Fitting a minibinder to a WYL domain-containing protein

How does a small protein grip a surface that is both greasy and charged? This site on a WYL domain-containing protein from Pseudomonadota is largely helical, with leucines and alanines lying among arginines. A binder has to cover the nonpolar patches while leaving the charged groups access to water or a polar partner.

Target sequence: MKPADFHIGLEFVAGAGFRWRCTDVGSRTILAIRLDRNDTNWYQGPPYIAKEVVFDEHDLARCHPTNADALSAAATERQTSAHPGYSSAALTHMLKVRRAHAYPYPGVLRFDRRRTDGEILHPFAGRQEEGEWVVELYLPFQDAYEVMTERDFIALPRATSADLRSRAVTQNTRR

Starting binder sequence: GDLSSEEILEILEDFEVDPKFEVGDDFVITIMGNYIVVIPKDKSDVVKVRLSDPLEELLKRVEEKYSKEDAEKIKKALNQ

Backbone model:
């Protein structure tokens, strides 16, 4: 969805499958409150008791009118995506590593990024090493793990669908 | 390897891999790898279908594995 698809009071589904209500519409973003309580008085405002959360262009791309719409869109994306997915072993390992360290900057972990050699980097955790933050990375096309300083990681461009397709082509063209 | 319902829920809680939504107090529905997965909160075995399968097939397998009542709960939740 895009900001033009919203109005104050519109209910929708986002991210982790929660229902939300739009509370404000900006030019690039919207505000919304999460609908997780049965008490209608909880959602009165403005000002709201419920925390207004900012949805940027990345969040809005994951917004849908219904749960079925959200699930169908995700299923279609998975079937048409060049991304190799995540094995159960990879998910289990990434979960274990993330829980082992407190990382205070979840925004760094929001985006896969493209390395200069075309490799796709999935950030899943962060830890301190000698007074500097490092980001733990999964490489979905190699089924491998690396680390990079937070500083170097955030300087990389965000991975696009085109970047995924380009990387997938080179997976089979090594000669 | 099959993951237990508890292990799957821990993964989903710590990783926002794909959309997930709750069906009352009974189930979570999400995508894991190449599957759409229904995860019971009571730690029963999961129901899954391939991403290419119609949602009607998911509801059929939920009915066969759990109950017709559970399938209707999930169908209602999908339309919200």
């Amino acid at each position: 969805m895009k900001p033009a698809d919203f109005h104050i009071g519109l209910e929708f589904v986002a991210g982790a499958g929660f229902r939300w209500r739009c509370t404000d519409v900006g030019s690039r973003t919207i505000l919304a409150i999460r609908l997780d309580r049965n008490d209608t008085n909880w959602y009165q405002g403005p000002p709201y008791i419920a925390k207004e959360v900012v949805f940027d262009e990345h969040d809005l791309a994951r917004c849908h009118p219904t749960n079925a719409d959200a699930l169908s869109a995700a299923a279609t994306e998975r079937q048409t995506s060049a991304h190799p997915g995540y094995s159960s072993a990879a998910l289990t390992h990434m979960l274990k590593v993330r829980r082992a360290h407190a990382y205070p900057y979840p925004g760094v972990l929001r985006f896969d990024r493209r390395r200069t050699d075309g490799e796709i980097l999935h950030p899943f955790a962060g830890r301190q090493e000698e007074g500097e933050w490092v980001v733990e990375l999964y490489l979905p096309f190699q089924d491998a793990y690396e680390v990079m300083t937070e500083r170097d990681f955030i300087a990389l461009p965000r991975a696009t669908s085109a970047d995924l397709r380009s990387r997938a082509v080179t997976q089979n063209t090594r000669r | 390897g099959d993951l237990s319902s508890e292990e799957i829920l821990e993964i989903l809680e710590d990783f926002e891999v794909d959309p997930k939504f709750e069906v009352g107090d009974d189930f979570v529905i999400t995508i894991m790898g190449n599957y759409i997965v229904v995860i019971p909160k009571d730690k029963s075995d999961v129901v899954k279908v391939r991403l290419s399968d119609p949602l009607e097939e998911l509801l059929k397998r939920v009915e066969e594995k759990y109950s017709k009542e559970d399938a209707e709960k999930i169908k209602k939740a999908l339309n919200q």

All structures and binding outcomes here come from computer modelling, not measurement.

At the start, the binder's first helix lays Ile11 and Phe15 against the target's Leu91, Met94, Leu95 and Phe124. Binder Ile31 and Leu51 cover the target helix running from Leu71 to Gln79, and the binder's tail hydrogen-bonds to target Asn67 and Ala68. Each round mutates the binder that is best so far, called the working design.

1. In the starting binder, Glu10 only grazes target Leu95 and Arg99, Lys20 grazes Ala16 and Gly17, and Leu55 grazes Leu71 and Ser72. Is Glu10→Gln/Lys20→Phe/Leu55→Phe predicted to improve or weaken binding? It is a predicted improvement, and becomes the working design. Gln10 settles against target Leu95 and Arg99, Phe20 rests on Ala16 and bonds backbone to backbone with Gly17, and Phe55 covers Ala68 and Leu71. The rings plausibly bury more nonpolar surface, though no single mutation can take the credit.

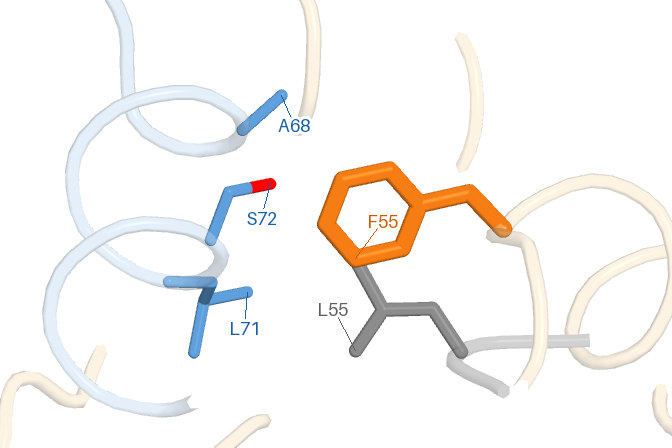
Binder Leu55→Phe beside target Ala68, Leu71 and Ser72, with the old side chain gray, the new one orange and target residues blue. Dashes in these pictures mark polar contacts in a single prediction; the text goes by what most predictions agree on, which may be fewer bonds.

2. Binder Val17 brushes target Leu91, Phe21 lies against Asn67 and Leu71, and Leu78 sits on Ala68, with which it shares a backbone hydrogen bond. What is the computed outcome of Val17→Ile/Phe21→Leu/Leu78→Ile? A large reduction in predicted binding, so the working design stays. The model cannot place this variant reliably. All the mutations preserve hydrophobicity, which suggests that shape matters: leucine lacks a flat ring, and isoleucine branches close to the backbone.

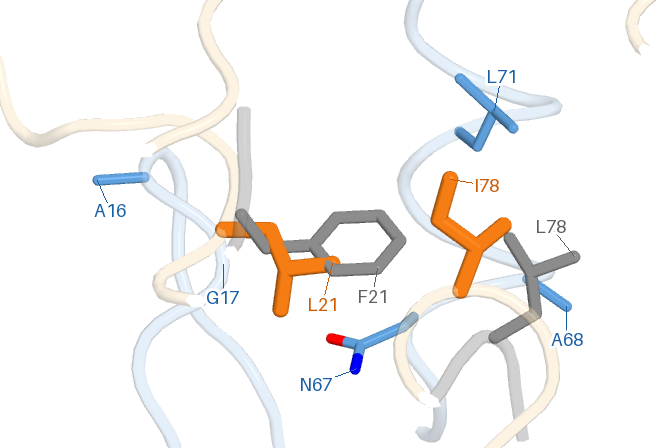
Binder Leu78→Ile and Phe21→Leu, with target Ala16, Gly17, Asn67, Ala68 and Leu71.

3. Binder Phe20 holds the target's Ala16–Gly17 loop, and its neighbor Phe21 meets Asn67 and Leu71. Tighter or looser binding after Phe20→Glu/Phe21→His? Far looser, the model predicts, and the pair is dropped. No dependable complex emerges. Histidine keeps a ring, but both replacements are more polar and probably make poorer covers for alanine and leucine.

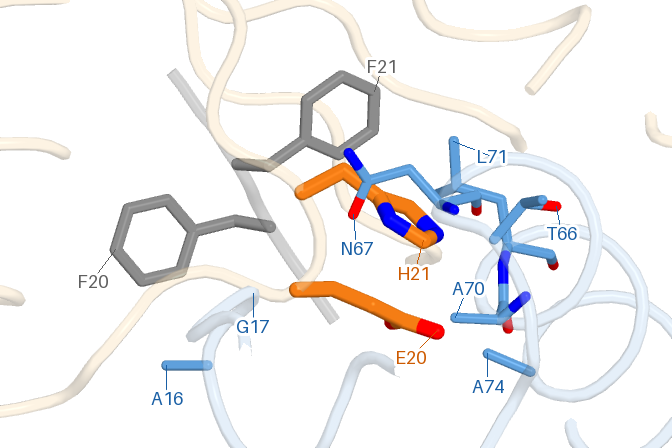
Binder Phe21→His and Phe20→Glu, laid onto the earlier design's pose near target Ala16, Gly17, Asn67 and Leu71.

4. Binder Val17 lies at the edge of target Leu91, while Leu78 presses on Ala68. Is Val17→Thr/Leu78→Ser an improvement or a regression? A severe regression in predicted binding, and it is discarded. The binding geometry is left uncertain. Both mutations introduce hydroxyls beside nonpolar groups, and serine also gives up most of leucine's bulk, which may leave Ala68 uncovered.

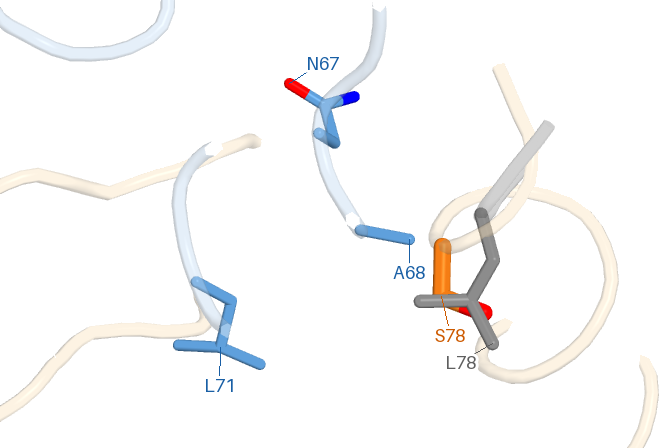
Binder Leu78→Ser, with target Asn67, Ala68 and Leu71.

5. Binder Gln10 leans on target Leu95 and Arg99, Asn79 skims Thr66, and Gln80 makes a backbone hydrogen bond with Asn67. What does Gln10→Ala/Asn79→Gln/Gln80→Met do to modelled binding? It reduces it sharply, and the working design stands. No convincing arrangement is found. Alanine probably cannot reach Gln10's partners. Methionine could in principle keep the backbone bond, so the contacts do not reveal the tail's part in the loss.

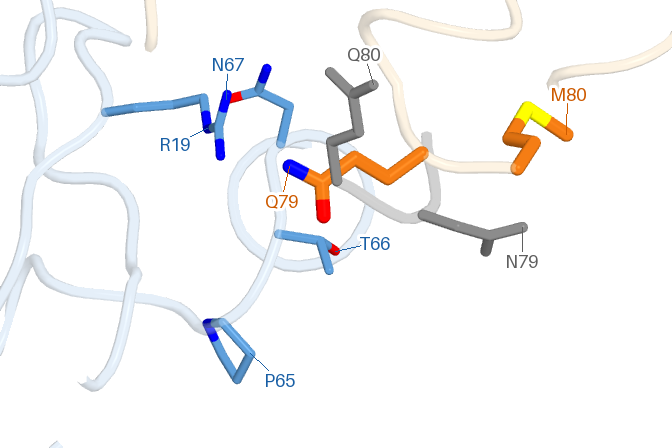
Binder Asn79→Gln and Gln80→Met, with target Arg19, Pro65, Thr66 and Asn67.

6. Binder Ile31 nestles among target Leu71, Ala74, Ala75 and Arg78, and Gln10 still meets Leu95 and Arg99. Should Gln10→Glu/Ile31→Tyr bind more tightly or more loosely? Much more loosely, by prediction, so it is set aside. The model settles on no trustworthy complex. The starting binder docked with Glu10, so suspicion falls mainly on tyrosine, which may be too long for this close fit.

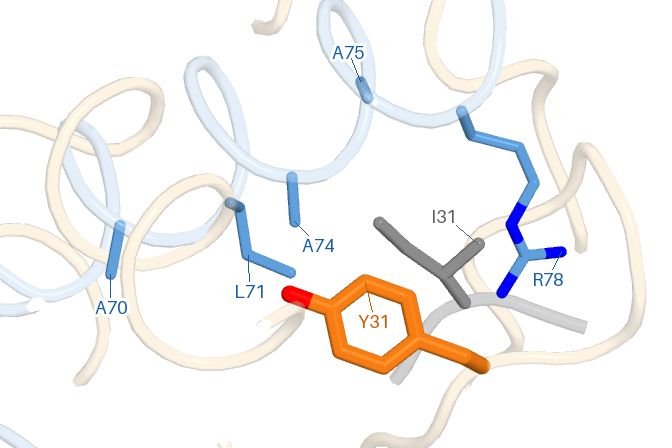
Binder Ile31→Tyr, laid onto the earlier design's pose near target Leu71, Ala74, Ala75 and Arg78.

7. Binder Asp18 forms a salt bridge with target Arg78, and Leu51 lies along Ala75, Arg78 and Gln79. Does Asp18→Asn/Leu51→Lys improve on the working design or fall behind it? It falls far behind in predicted binding and is not kept. Its placement is unresolved. Removing Arg78's negative partner while putting a positive charge nearby is a likely cause.

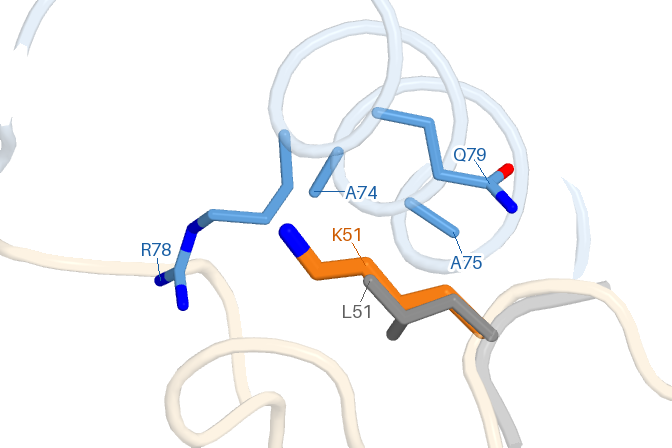
Binder Leu51→Lys, laid onto the earlier design's pose near target Ala74, Ala75, Arg78 and Gln79.

8. Binder Glu16 has no lasting target contact, whereas Leu51 touches Ala75, Arg78 and Gln79. What is the binding outcome of Glu16→Val/Leu51→Trp? A predicted reduction, leaving the working design unchanged. Val16 merely skims target Gly15 and Ala16, and Trp51 keeps Ala75 and Gln79 but loses Arg78. The broad indole may follow this helix less closely than leucine does.

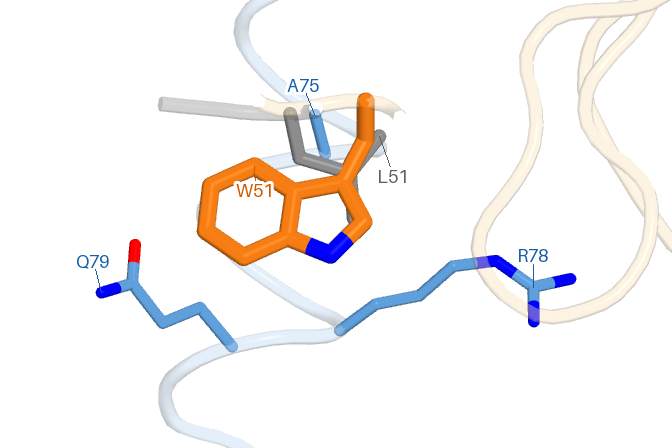
Binder Leu51→Trp, with target Ala75, Arg78 and Gln79.

9. Binder Phe21 and Phe55 both touch target Leu71, with Phe21 also on Asn67 and Phe55 on Ala68. Tighter or looser after Phe21→Asp/Phe55→Thr? Far looser in the model, and both rings stay. The variant finds no reliable fit. Small polar side chains probably expose Leu71, and burying aspartate there would carry the cost of stripping water from a charge.

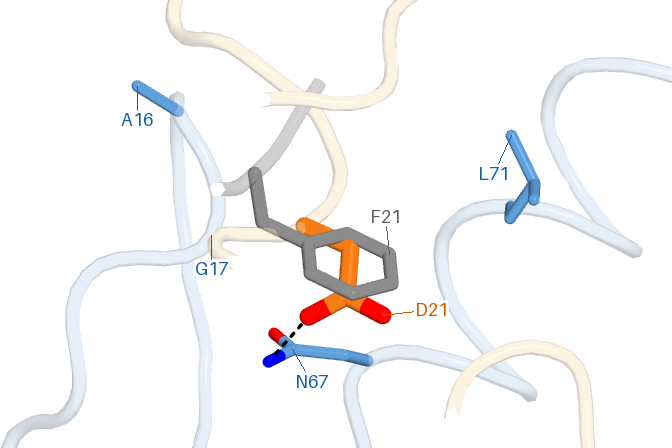
Binder Phe21→Asp, with target Ala16, Gly17, Asn67 and Leu71.

10. Binder Phe21 and Leu78 together cover target Asn67, Ala68 and Leu71. Is Phe21→Leu/Leu78→Val an improvement or a regression? A large predicted regression, so neither mutation is adopted. Again the complex is ill defined. This resembles round 2 with Val17 untouched, pointing to position 21, position 78 or both as sensitive to shape.

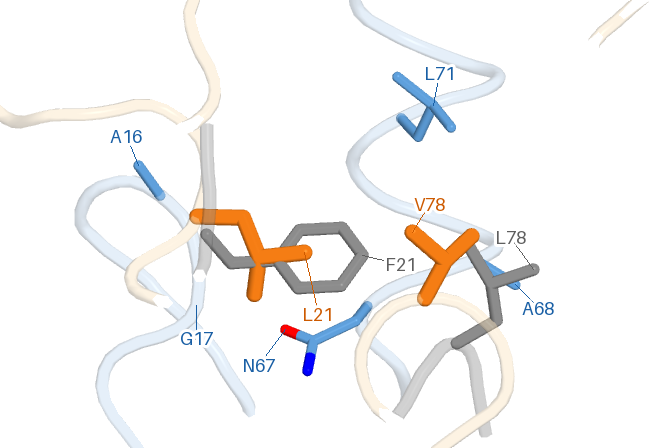
Binder Phe21→Leu and Leu78→Val, with target Ala16, Gly17, Asn67, Ala68 and Leu71.

11. Binder Asp14 touches target Leu95 and pairs with Arg99, while Asp18 pairs with Arg78. What is the computed outcome of Asp14→Val/Asp18→Glu? An improvement in predicted binding, giving a new working design. Val14 gives up the salt bridge and packs against target Leu95 and Arg98, Glu18 keeps the bridge to Arg78, and binder Ile31 loses touch with Leu71. Better packing or glutamate's longer reach may outweigh the losses, but their effects cannot be separated.

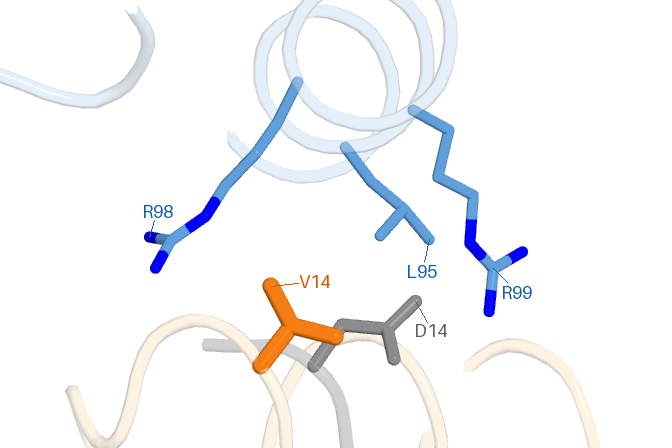
Binder Asp14→Val, with target Leu95, Arg98 and Arg99.

12. Binder Val14 now rests on target Leu95 and Arg98, and the backbone of Gly33 hydrogen-bonds to Arg78. Tighter or looser after Val14→Glu/Gly33→Asp? Tighter, the model predicts, and both are carried forward. Glu14 retains Leu95 and gains a salt bridge and a hydrogen bond involving backbone with Arg98. Asp33 loses glycine's bond and only brushes Arg78. The contacts suggest that Glu14 helps by offering both a nonpolar stem and a charged tip, though it is not tested alone.

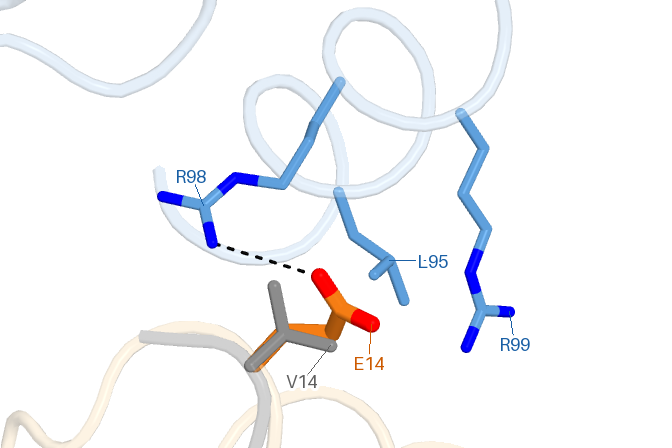
Binder Val14→Glu, with target Leu95, Arg98 and Arg99.

13. Binder Ile29 scarcely reaches target Leu71, and Leu51 lies on Ala75, Arg78 and Gln79. Is Ile29→Leu/Leu51→Ile a step forward or back? A step back in predicted binding, so the working design is retained. Leu29 now packs against target Leu71, and Ile51 keeps all of leucine's partners. The contacts do not explain the decline, though altered branching could disturb the fit or the binder's own fold.

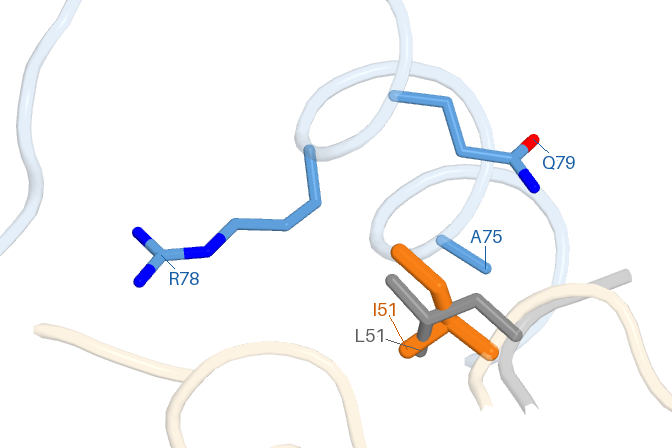
Binder Leu51→Ile, with target Ala75, Arg78 and Gln79.

14. Binder Gln10 now hydrogen-bonds to target Arg99 and lies against it, while Phe21 remains on Asn67 and Leu71. What follows from Gln10→Asp/Phe21→Ser? A steep reduction in predicted binding, and the pair is dropped. No credible docking results. Aspartate may be too short to stand in for glutamine, and serine cannot cover what a phenyl ring does. Every variant lacking Phe21 has fared this way, although each carries other mutations too.

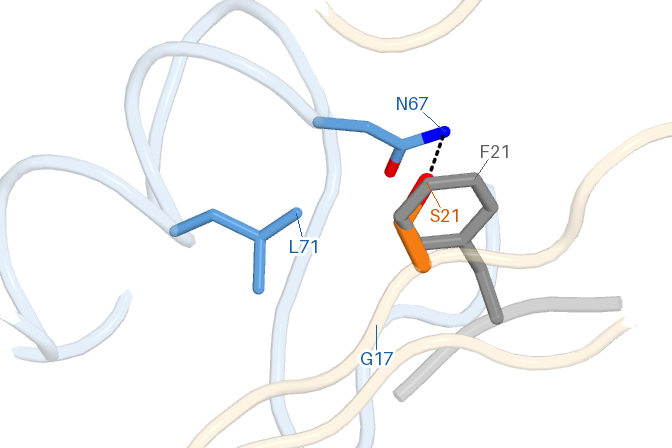
Binder Phe21→Ser, with target Gly17, Asn67 and Leu71.

15. Binder Val46 and Pro54 sit in loops, neither in steady contact with the target. Tighter or looser after Val46→Gly/Pro54→Ser? Tighter by prediction, and this becomes the working design. The new residues also stay clear of the target, but binder Phe20 gains a backbone hydrogen bond with target Gly15. Freer loops might let the binder settle differently, though local contacts offer no explanation.

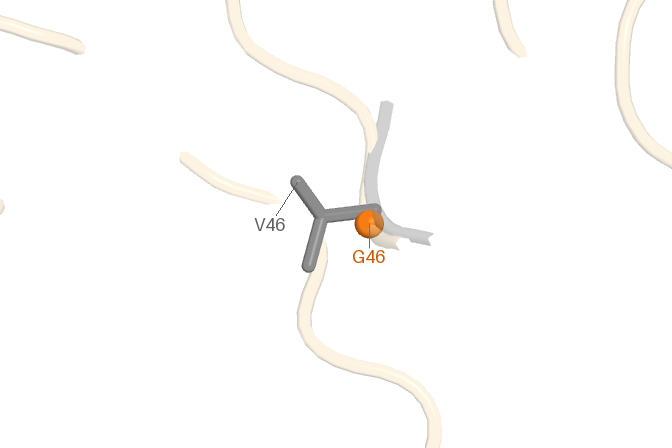
Binder Val46→Gly, with no target residue close enough to be drawn.

The best design is the one from round 15, with a confidently modelled interface and far better predicted binding than the start. It differs from the starting binder at Gln10, Glu14, Glu18, Phe20, Asp33, Gly46, Ser54 and Phe55.

Final binder sequence: GDLSSEEILQILEEFEVEPFFEVGDDFVITIMDNYIVVIPKDKSDGVKVRLSDSFEELLKRVEEKYSKEDAEKIKKALNQ

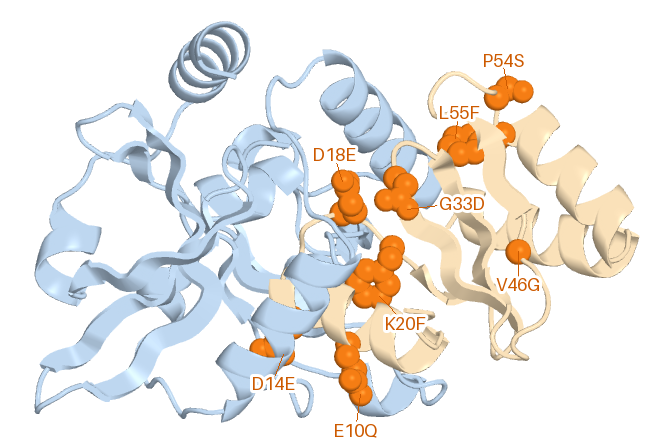
The whole final complex, with the target pale blue, the binder pale orange and side chains that differ from the start shown as orange spheres.

What does this target want? The predictions favor a well-fitted nonpolar cover for its Asn67–Gln79 helix, made of binder Phe21, Phe55, Ile31, Leu51 and Leu78. Binder Phe20 adds packing and backbone bonds at the target's Gly15–Gly17 loop, and the tail bonds to Asn67 and Ala68. Binder Ile11, Phe15 and Val17 cover the patch around target Leu91 and Leu95.

For the target's arginines, the predictions favor long polar side chains: binder Glu14 for Arg98, Glu18 for Arg78, Glu16 for Arg62 and neutral Gln10 for Arg99. They disfavor replacing Phe21, shortening or rebranching Leu51 or Leu78, putting large rings at 31 or 51, and trading negative charge for positive near target Arg78. Because mutations always come in groups here, the evidence is firmer for those combinations than for any single position.